Biochemist: What surface does the antibody Fv cover on this DUF7344 domain-containing protein from Halobacteria? Here are the sequences.

Target: MFDALKHPYRRRILMLVSEDNPRDENEFNVEDLATENDDLELLTTELYHVHLPKLADAGYIEWDEDTHTIRRGPNFEEIAPLLRLMDNHQDELPDGWP

Starting design: VH: EVQLQESGPSLVKPSQTLSLTCSVTGDSISVRQWSWIRKFPGNKLEYMGYINPLDKTAYHPSLKSRISITRDTSKNQYYLQLNSVTTEDTATYYCARSRLDYWGQGTSVTVSS VL: DIVLTQSPATLSVTPGDSVSLSCRASQSVSRNLHWYQQKSHESPRLLIKYASKSISGIPSRFSGSGSGTDFTLSINSVETEDFGMYFCQQDKRRPYTFGGGTKLEIK

Modelled complex:
């Protein structure tokens, strides 16, 4: 759980599927995740080869290639309460959170 | 500044393959999704499909048997191939970035004997 | 397929008027509804993304509202350069679809 929340991109991905499920895979790209100083080549590599696989392996998301969607995984309810807590208290969180 | 430019034939015979190129400047095609859209006579727009940074594609169901989108990151280009065309494929074809925030100028393609 | 119905088909106005263009989806698209302008002999230009989010370089007189099935593009004080076609587009459900357009023309 906390390893998944360690990285800002993984937090952003989880918040996206928490807000609306399922999400089109088109919504998980550099336009939705990048900050103004991000290296876009590095962000793309990390997104597809690190962040999405890590969340999928933990069971927090599933990538359905047949329907081109990313959805909440079988273990999503393990992390969902913490995501709701952060969403409900955004004023109290550091910059870049959730 | 990001710019997209379509190129290819303006006339294709029925049953042949339509092949178009989108040349991109001001952005890298390796880091984003890249789309093809067409506009039929009568102003009807159709989203045809895209290719993503993993070379994975998604296509409109009605085109899935005939369409191929590919890319060459070394040339910063991506391509549309539409097989077995008919007169119903006559349209203006556009390439566009990701969430359709940048579009090419469009290229008019007529399918006719 | 999700059908996007735009109304009116044509809207005739005098520069300086404020107008609203409607886009209605046959089923919910949440906020995945985007607005484009296409002038004669030009490519579409993105005006508003995700129903109401502004785009850099687009005049502030353009604004969007709505969610679910009913969406509105508003133009405060129409200027002469605003005449042309306006399309809505959804990317919530495949296949992605466009509306039939609203033509904004000078009265």
């Amino acid at each position: 759980m906390f390893d998944a929340l360690k990285h800002p991109y993984r937090r952003r991905i989880l918040m996206l599927v928490s807000e609306d499920n399922p999400r089109d895979e088109n919504e998980f790209n550099v336009e939705d995740l990048a900050t103004e100083n991000d290296d876009l080549e590095l962000l793309t590599t990390e997104l597809y080869h690190v962040h999405l696989p890590k969340l999928a392996d933990a069971g927090y998301i599933e990538w359905d290639e047949d329907t081109h969607t990313i959805r909440r995984g079988p273990n999503f309810e393990e992390i969902a309460p913490l995501l709701r807590l952060m969403d409900n208290h955004q004023d109290e969180l550091p910059d870049g959170w959730p | 500044e990001v710019q997209l430019q379509e190129s290819g034939p303006s006339l294709v015979k029925p049953s042949q393959t339509l092949s178009l190129t989108c040349s991109v400047t001001g952005d890298s095609i390796s880091v984003r999704q890249w789309s093809w859209i067409r506009k039929f006579p009568g102003n009807k727009l159709e989203y045809m499909g895209y290719i993503n940074p993993l070379d994975k594609t998604a296509y409109h169901p009605s085109l899935k048997s005939r369409i191929s989108i590919t890319r060459d990151t070394s040339k910063n280009q991506y391509y549309l191939q539409l097989n077995s065309v008919t007169t119903e494929d006559t349209a203006t074809y556009y390439c566009a970035r990701s969430r359709l925030d940048y579009w090419g100028q469009g290229t008019s393609v007529t399918v006719s004997s | 397929d999700i059908v996007l119905t735009q109304s009116p088909a044509t809207l005739s106005v005098t520069p300086g008027d404020s107008v609203s263009l409607s886009c209605r989806a046959s089923q919910s698209v949440s906020r995945n509804l985007h607005w484009y302008q296409q002038k004669s002999h030009e490519s579409p230009r993105l005006l508003i993304k995700y129903a109401s989010k502004s785009i850099s370089g687009i005049p502030s007189r353009f604004s969007g509202s709505g969610s679910g099935t009913d969406f509105t593009l508003s133009i405060n004080s129409v200027e002469t350069e605003d005449f042309g076609m306006y399309f809505c587009q959804q990317d919530k459900r495949r296949p992605y679809t466009f509306g039939g357009g609203t033509k904004l023309e000078i009265k």

Structural biologist: A largely acidic surface, running from Asp20 to Asp32, along the helix carrying Leu40, Thr44 and Tyr48, and across to His68. Binder residues are marked heavy or light and numbered sequentially along each chain; the rest are the target's. All structures and changes in binding here are computed, not measured.

Biochemist: Is the first step, heavy Y50N+S98R with light S30E, favourable or unfavourable?

Structural biologist: Unfavourable, in the prediction. Heavy Asn50 hydrogen-bonds to His68 instead of Glu25, and heavy Arg98 trades serine's hydrogen bond to Glu31 for a salt bridge with Asp24. Light Glu30 brings negative charge near Asp20, which may cost something. We keep the starting design.

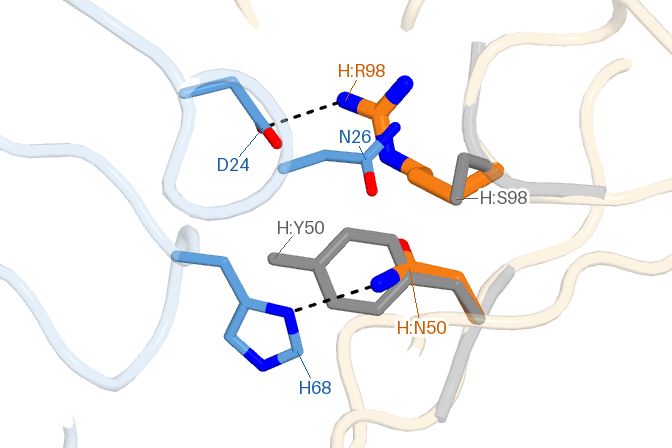
Heavy S98R+Y50N by Asp24, Asn26 and His68, with the old binder overlaid on the new pose, old side chains gray, new ones orange and target residues blue. Only one of the repeated predictions is pictured each time, with dashes for its possible hydrogen bonds; some don't hold up in repeat predictions, and the text doesn't count them.

Biochemist: How would you classify heavy S28D+A58I+R99N?

Structural biologist: Strongly detrimental to predicted affinity, with no reliable pose. Heavy Arg99 had bound Asp32 and the Asn26 backbone, and asparagine cannot keep that salt bridge. Aspartate also replaces heavy Ser28, a hydrogen-bond partner of Glu41. Either could matter.

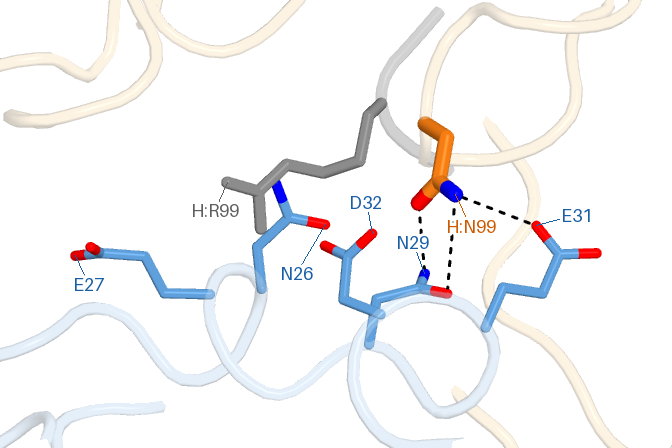
Heavy R99N near Asn26, Glu31 and Asp32.

Biochemist: Does heavy N52D with light Y50H help or hurt?

Structural biologist: It looks neutral in the model. Heavy Asp52 sits near the like-charged Glu25, while light position 50 only grazes Asp32 either way. A new salt bridge from light Lys92 to Glu27 may compensate. Neither edit is kept.

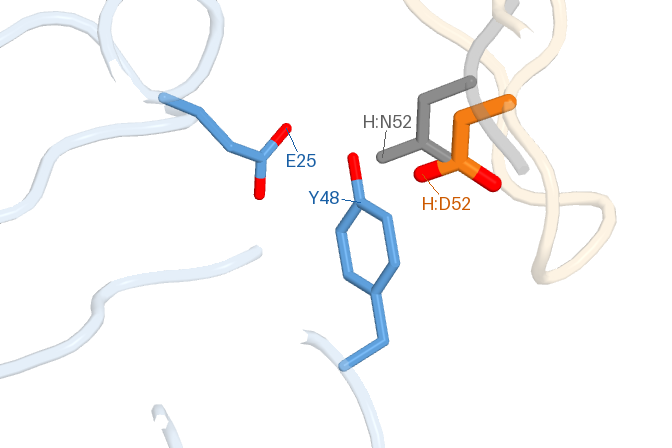
Heavy N52D beside Glu25 and Tyr48.

Biochemist: Is heavy V31S+Y50Q with light R94Q favourable?

Structural biologist: Favourable, as predicted, and it becomes the best design so far. The pose shifts. Light Gln94 gives up arginine's salt bridge to Asp24 but rests against Asp24 and Glu27, its backbone hydrogen-bonding to the latter. Heavy Ser31 and heavy Gln50 make less contact than their predecessors, while heavy Arg32 gains Leu40. The new seating may explain the gain, but no single edit can claim it.

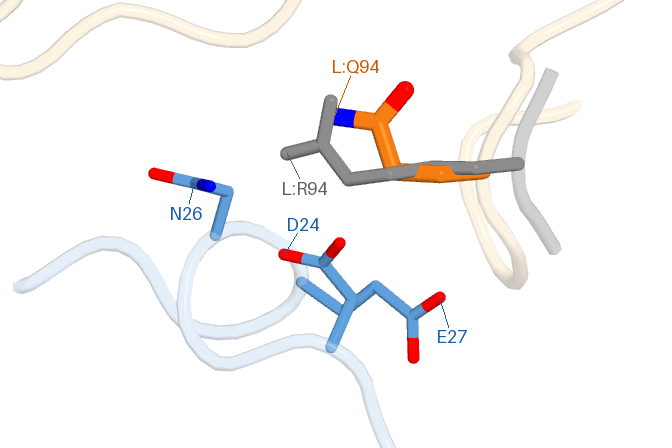
Light R94Q near Asp24, Asn26 and Glu27, with the old binder overlaid on the new pose.

Biochemist: What does heavy S31D+P53F do to affinity?

Structural biologist: The computed effect is severely detrimental, and the pose becomes uncertain. Heavy Ser31 had skimmed Leu40 and Glu41, and heavy Pro53 lay against Glu41 and Thr44. Aspartate may repel Glu41, and phenylalanine may crowd the helix.

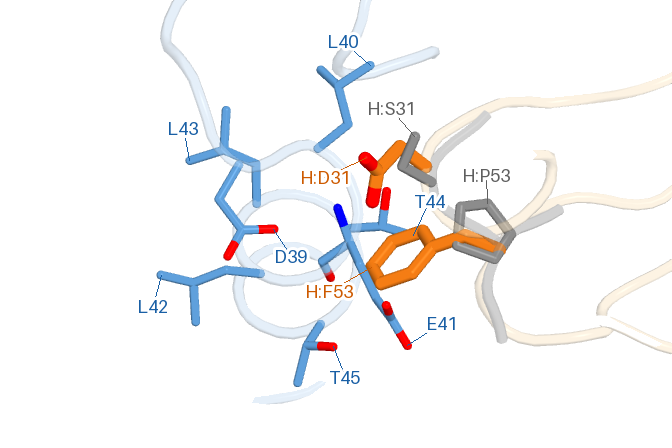
Heavy P53F+S31D near Leu40, Glu41 and Thr44, superimposed on the earlier pose.

Biochemist: How do you rate heavy P53R+L54E with light Y96I?

Structural biologist: It hurts predicted binding badly, leaving no trustworthy placement. Heavy Pro53 and heavy Leu54 had offered nonpolar surfaces to the helix around Thr44, and charged replacements are probably harder to bury. Isoleucine also cannot reproduce light Tyr96's hydrogen bond to the Asn26 backbone.

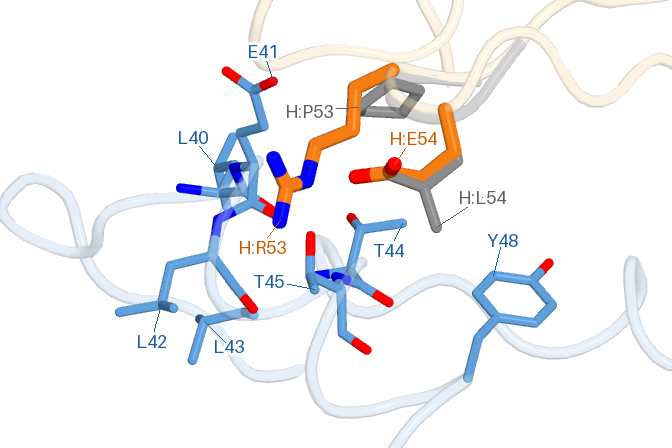
Heavy P53R+L54E near Glu41, Thr44 and Tyr48, superimposed on the earlier pose.

Biochemist: Is heavy Q50Y+K56R favourable or unfavourable?

Structural biologist: It is predicted to be favourable and becomes the best design so far. The restored heavy Tyr50 lies against Asn26, which glutamine hardly reached. Heavy Arg56 keeps lysine's contact with Tyr48 and adds salt bridges to Glu25 and Glu65. Its broad guanidinium group plausibly suits that spacing, though the edits share the credit.

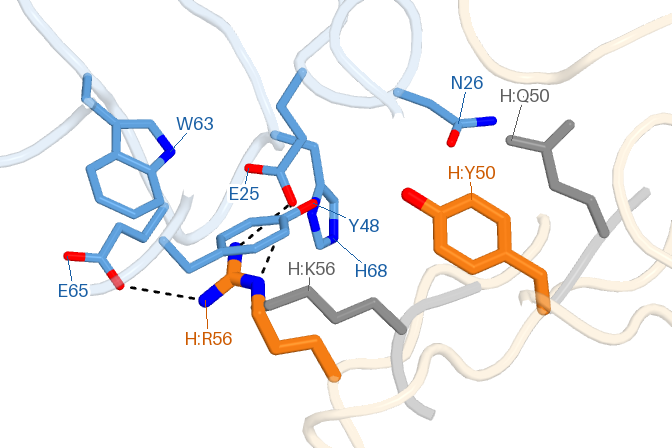
Heavy K56R+Q50Y among Glu25, Asn26, Tyr48 and Glu65.

Biochemist: How would you classify heavy R56W+S98G?

Structural biologist: Highly detrimental in the model, with no dependable pose. Tryptophan cannot form heavy Arg56's salt bridges, and glycine lacks the hydroxyl that heavy Ser98 offered Glu31. Both losses probably contribute.

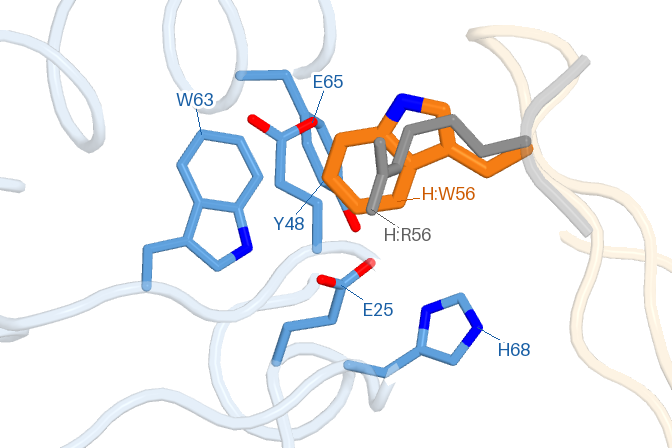
Heavy R56W near Glu25, Tyr48 and Glu65, superimposed on the earlier pose.

Biochemist: Does heavy R32K+N52L with light N32I help or hurt?

Structural biologist: It hurts predicted binding. Heavy Lys32 still touches Glu31 and Leu40 but loses arginine's salt bridge to Glu31. Heavy Leu52 and light Ile32 gain packing on Tyr48 and Glu27 respectively, yet heavy Leu54 leaves Thr44 and Tyr48. The new contacts apparently do not repay the losses.

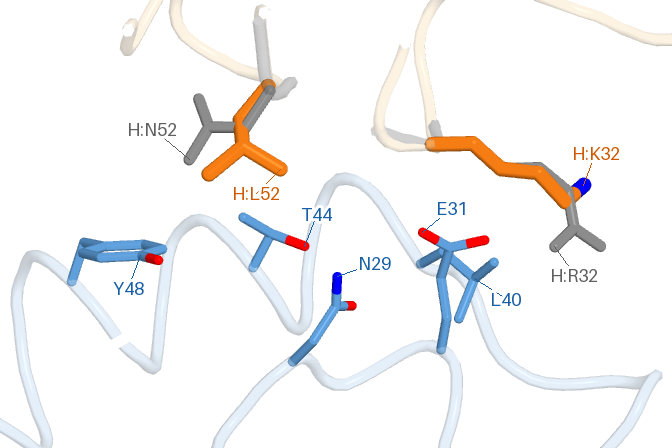
Heavy R32K+N52L near Glu31, Leu40 and Tyr48.

Biochemist: Is heavy T57I with light K92G favourable?

Structural biologist: It looks neutral in the prediction, and is not kept. Heavy position 57 binds His68 through its backbone, which isoleucine preserves. Light Gly92 loses lysine's salt bridges to Asp20 and Glu27, but also its repulsion from Arg23. That relief and new hydrogen bonds elsewhere may balance the loss.

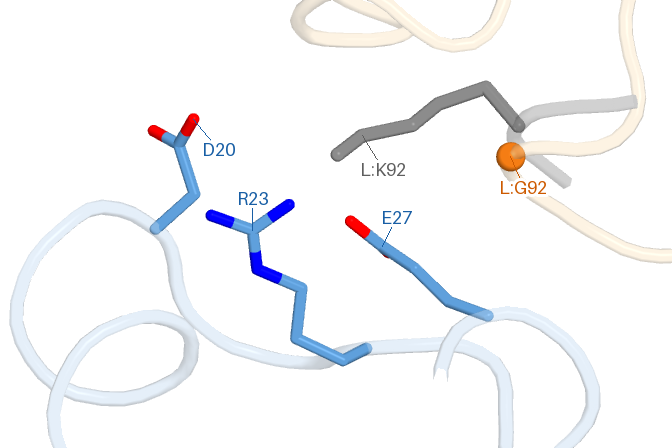
Light K92G beside Asp20, Arg23 and Glu27.

Biochemist: What is the effect of heavy S30G+N52Y?

Structural biologist: Very detrimental to modelled affinity. Heavy Gly30 loses only a faint touch on Glu41. Heavy Tyr52 reaches much further than asparagine, hydrogen-bonding to Asn29 and the Val30 backbone and meeting Thr44 and Tyr48. But heavy Tyr50 loses Asn26 and heavy Leu54 loses Tyr48, so the ring may displace its neighbours.

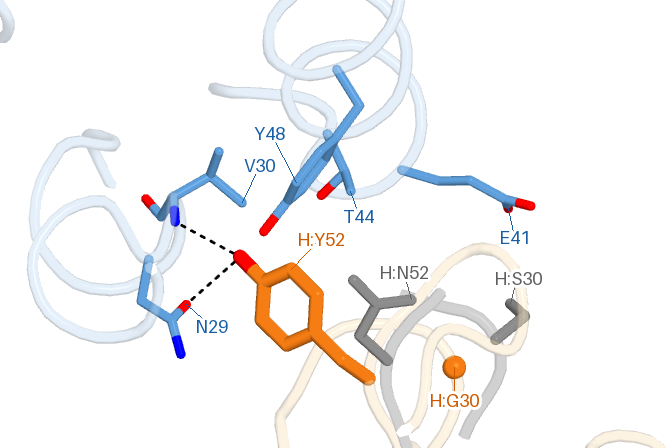
Heavy N52Y+S30G near Asn29, Val30, Glu41 and Tyr48.

Biochemist: How do you rate heavy L54A+R56W+D101E?

Structural biologist: It hurts greatly, by prediction. Heavy Ala54 keeps Thr44 but falls short of Thr45 and Tyr48. Heavy Trp56 covers Tyr48, Trp63 and Glu65 without arginine's salt bridges, suggesting that aromatic bulk is a poor substitute for charge here. Heavy position 101 makes no stable contact either way.

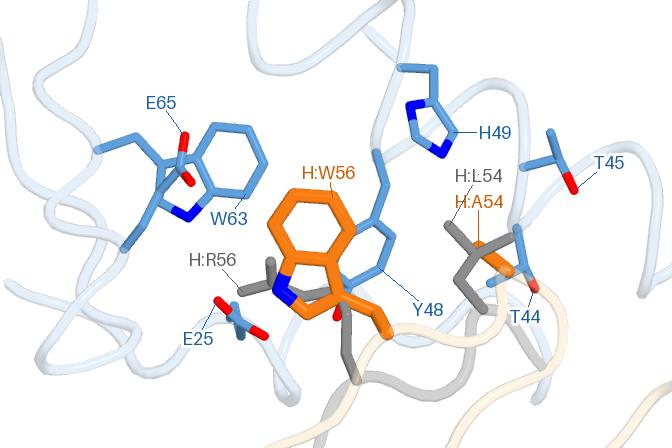
Heavy R56W+L54A near Glu25, Thr44, Tyr48, Trp63 and Glu65.

Biochemist: Is heavy Y50E with light N32G favourable or unfavourable?

Structural biologist: Predicted to be very unfavourable. Heavy Glu50 still meets Asn26, and light Gly32 loses only a marginal contact with Glu27. Those contacts don't explain so large a drop, though glutamate may be unwelcome against this acidic stretch.

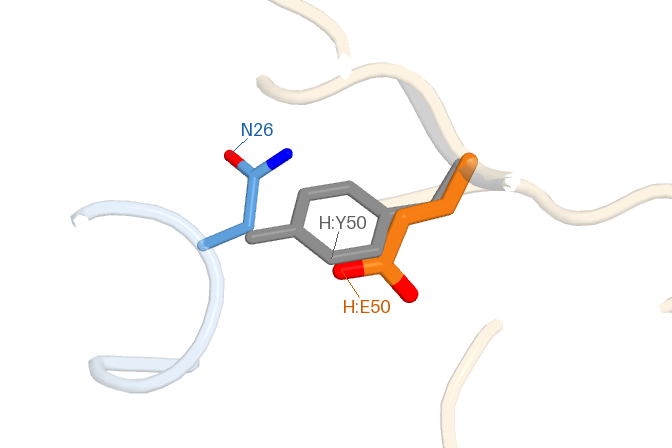
Heavy Y50E beside Asn26, with the old binder overlaid on the new pose.

Biochemist: How would you classify heavy S31F+A58E+R99K?

Structural biologist: Sharply detrimental, as computed, and no convincing pose emerges. Larger side chains replace heavy Ser31 against Leu40 and heavy Ala58 against His68. Heavy Lys99 keeps the charge but may not bind both Asp32 and the Asn26 backbone as arginine did. The causes cannot be separated.

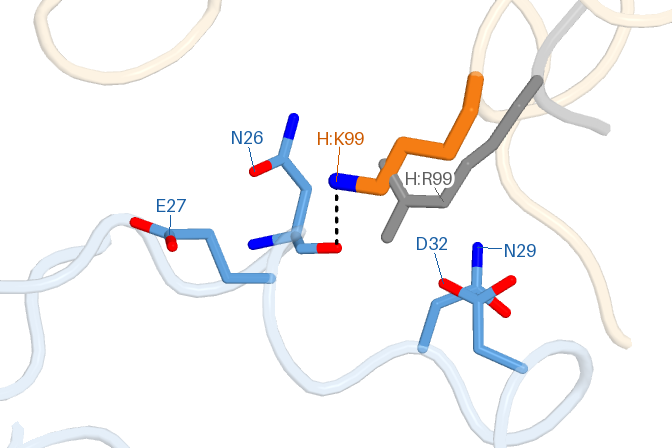
Heavy R99K near Asn26 and Asp32.

Biochemist: Does heavy Q33N+A58L help or hurt?

Structural biologist: It hurts predicted binding considerably. The shorter heavy Asn33 loses glutamine's hydrogen bond to Asn29, along with its backbone bond to Glu31. Heavy Leu58 still touches His68, but its bulk may shift the loop, since heavy Tyr50 loses Asn26 and heavy Leu54 loses Thr44.

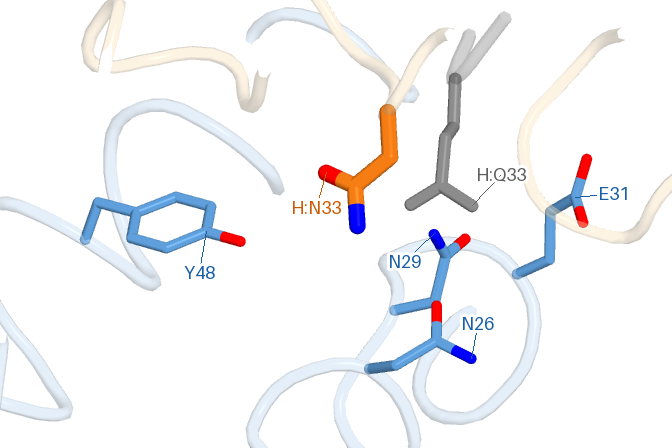
Heavy Q33N near Asn26, Asn29, Glu31 and Tyr48.

Biochemist: Which design comes out best overall?

Structural biologist: The one from step seven, carrying heavy V31S+K56R and light R94Q, with heavy Tyr50 restored. It is predicted to bind far better than the start, with moderate confidence in its interface.

Its sequence: VH: EVQLQESGPSLVKPSQTLSLTCSVTGDSISSRQWSWIRKFPGNKLEYMGYINPLDRTAYHPSLKSRISITRDTSKNQYYLQLNSVTTEDTATYYCARSRLDYWGQGTSVTVSS VL: DIVLTQSPATLSVTPGDSVSLSCRASQSVSRNLHWYQQKSHESPRLLIKYASKSISGIPSRFSGSGSGTDFTLSINSVETEDFGMYFCQQDKRQPYTFGGGTKLEIK

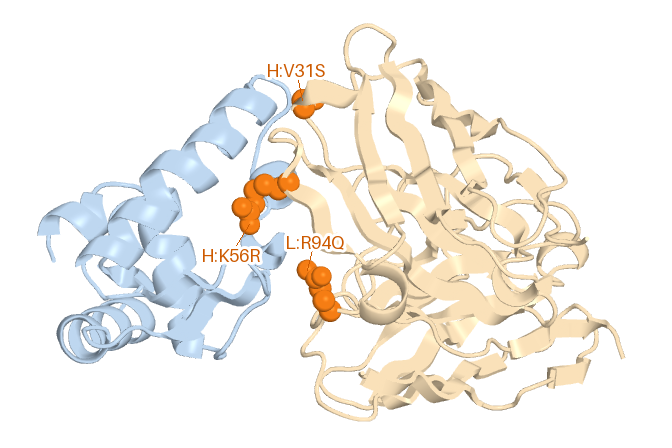
The final complex, with the target pale blue, the binder pale orange and side chains that differ from the start as orange spheres.

Biochemist: So what does this target want from a binder?

Structural biologist: The predictions favour well-placed arginines: heavy Arg56 between Glu25 and Glu65, heavy Arg32 at Glu31, and heavy Arg99 at Asp32. Positive charge is not needed everywhere, since glutamine serves at light 94, and light Lys92 appears dispensable.

They also favour hydrogen-bonding groups at heavy Gln33, heavy Ser98 and light Tyr96, with heavy Tyr50 against Asn26. Nonpolar heavy Pro53 and heavy Leu54 cover the Thr44 helix, and small residues seem to suit heavy 31 and 58.

They generally argue against adding acids opposite this surface, enlarging heavy 31, 52 or 58, or trading polar anchors for bulk. Because every step combines edits, these preferences remain inferences.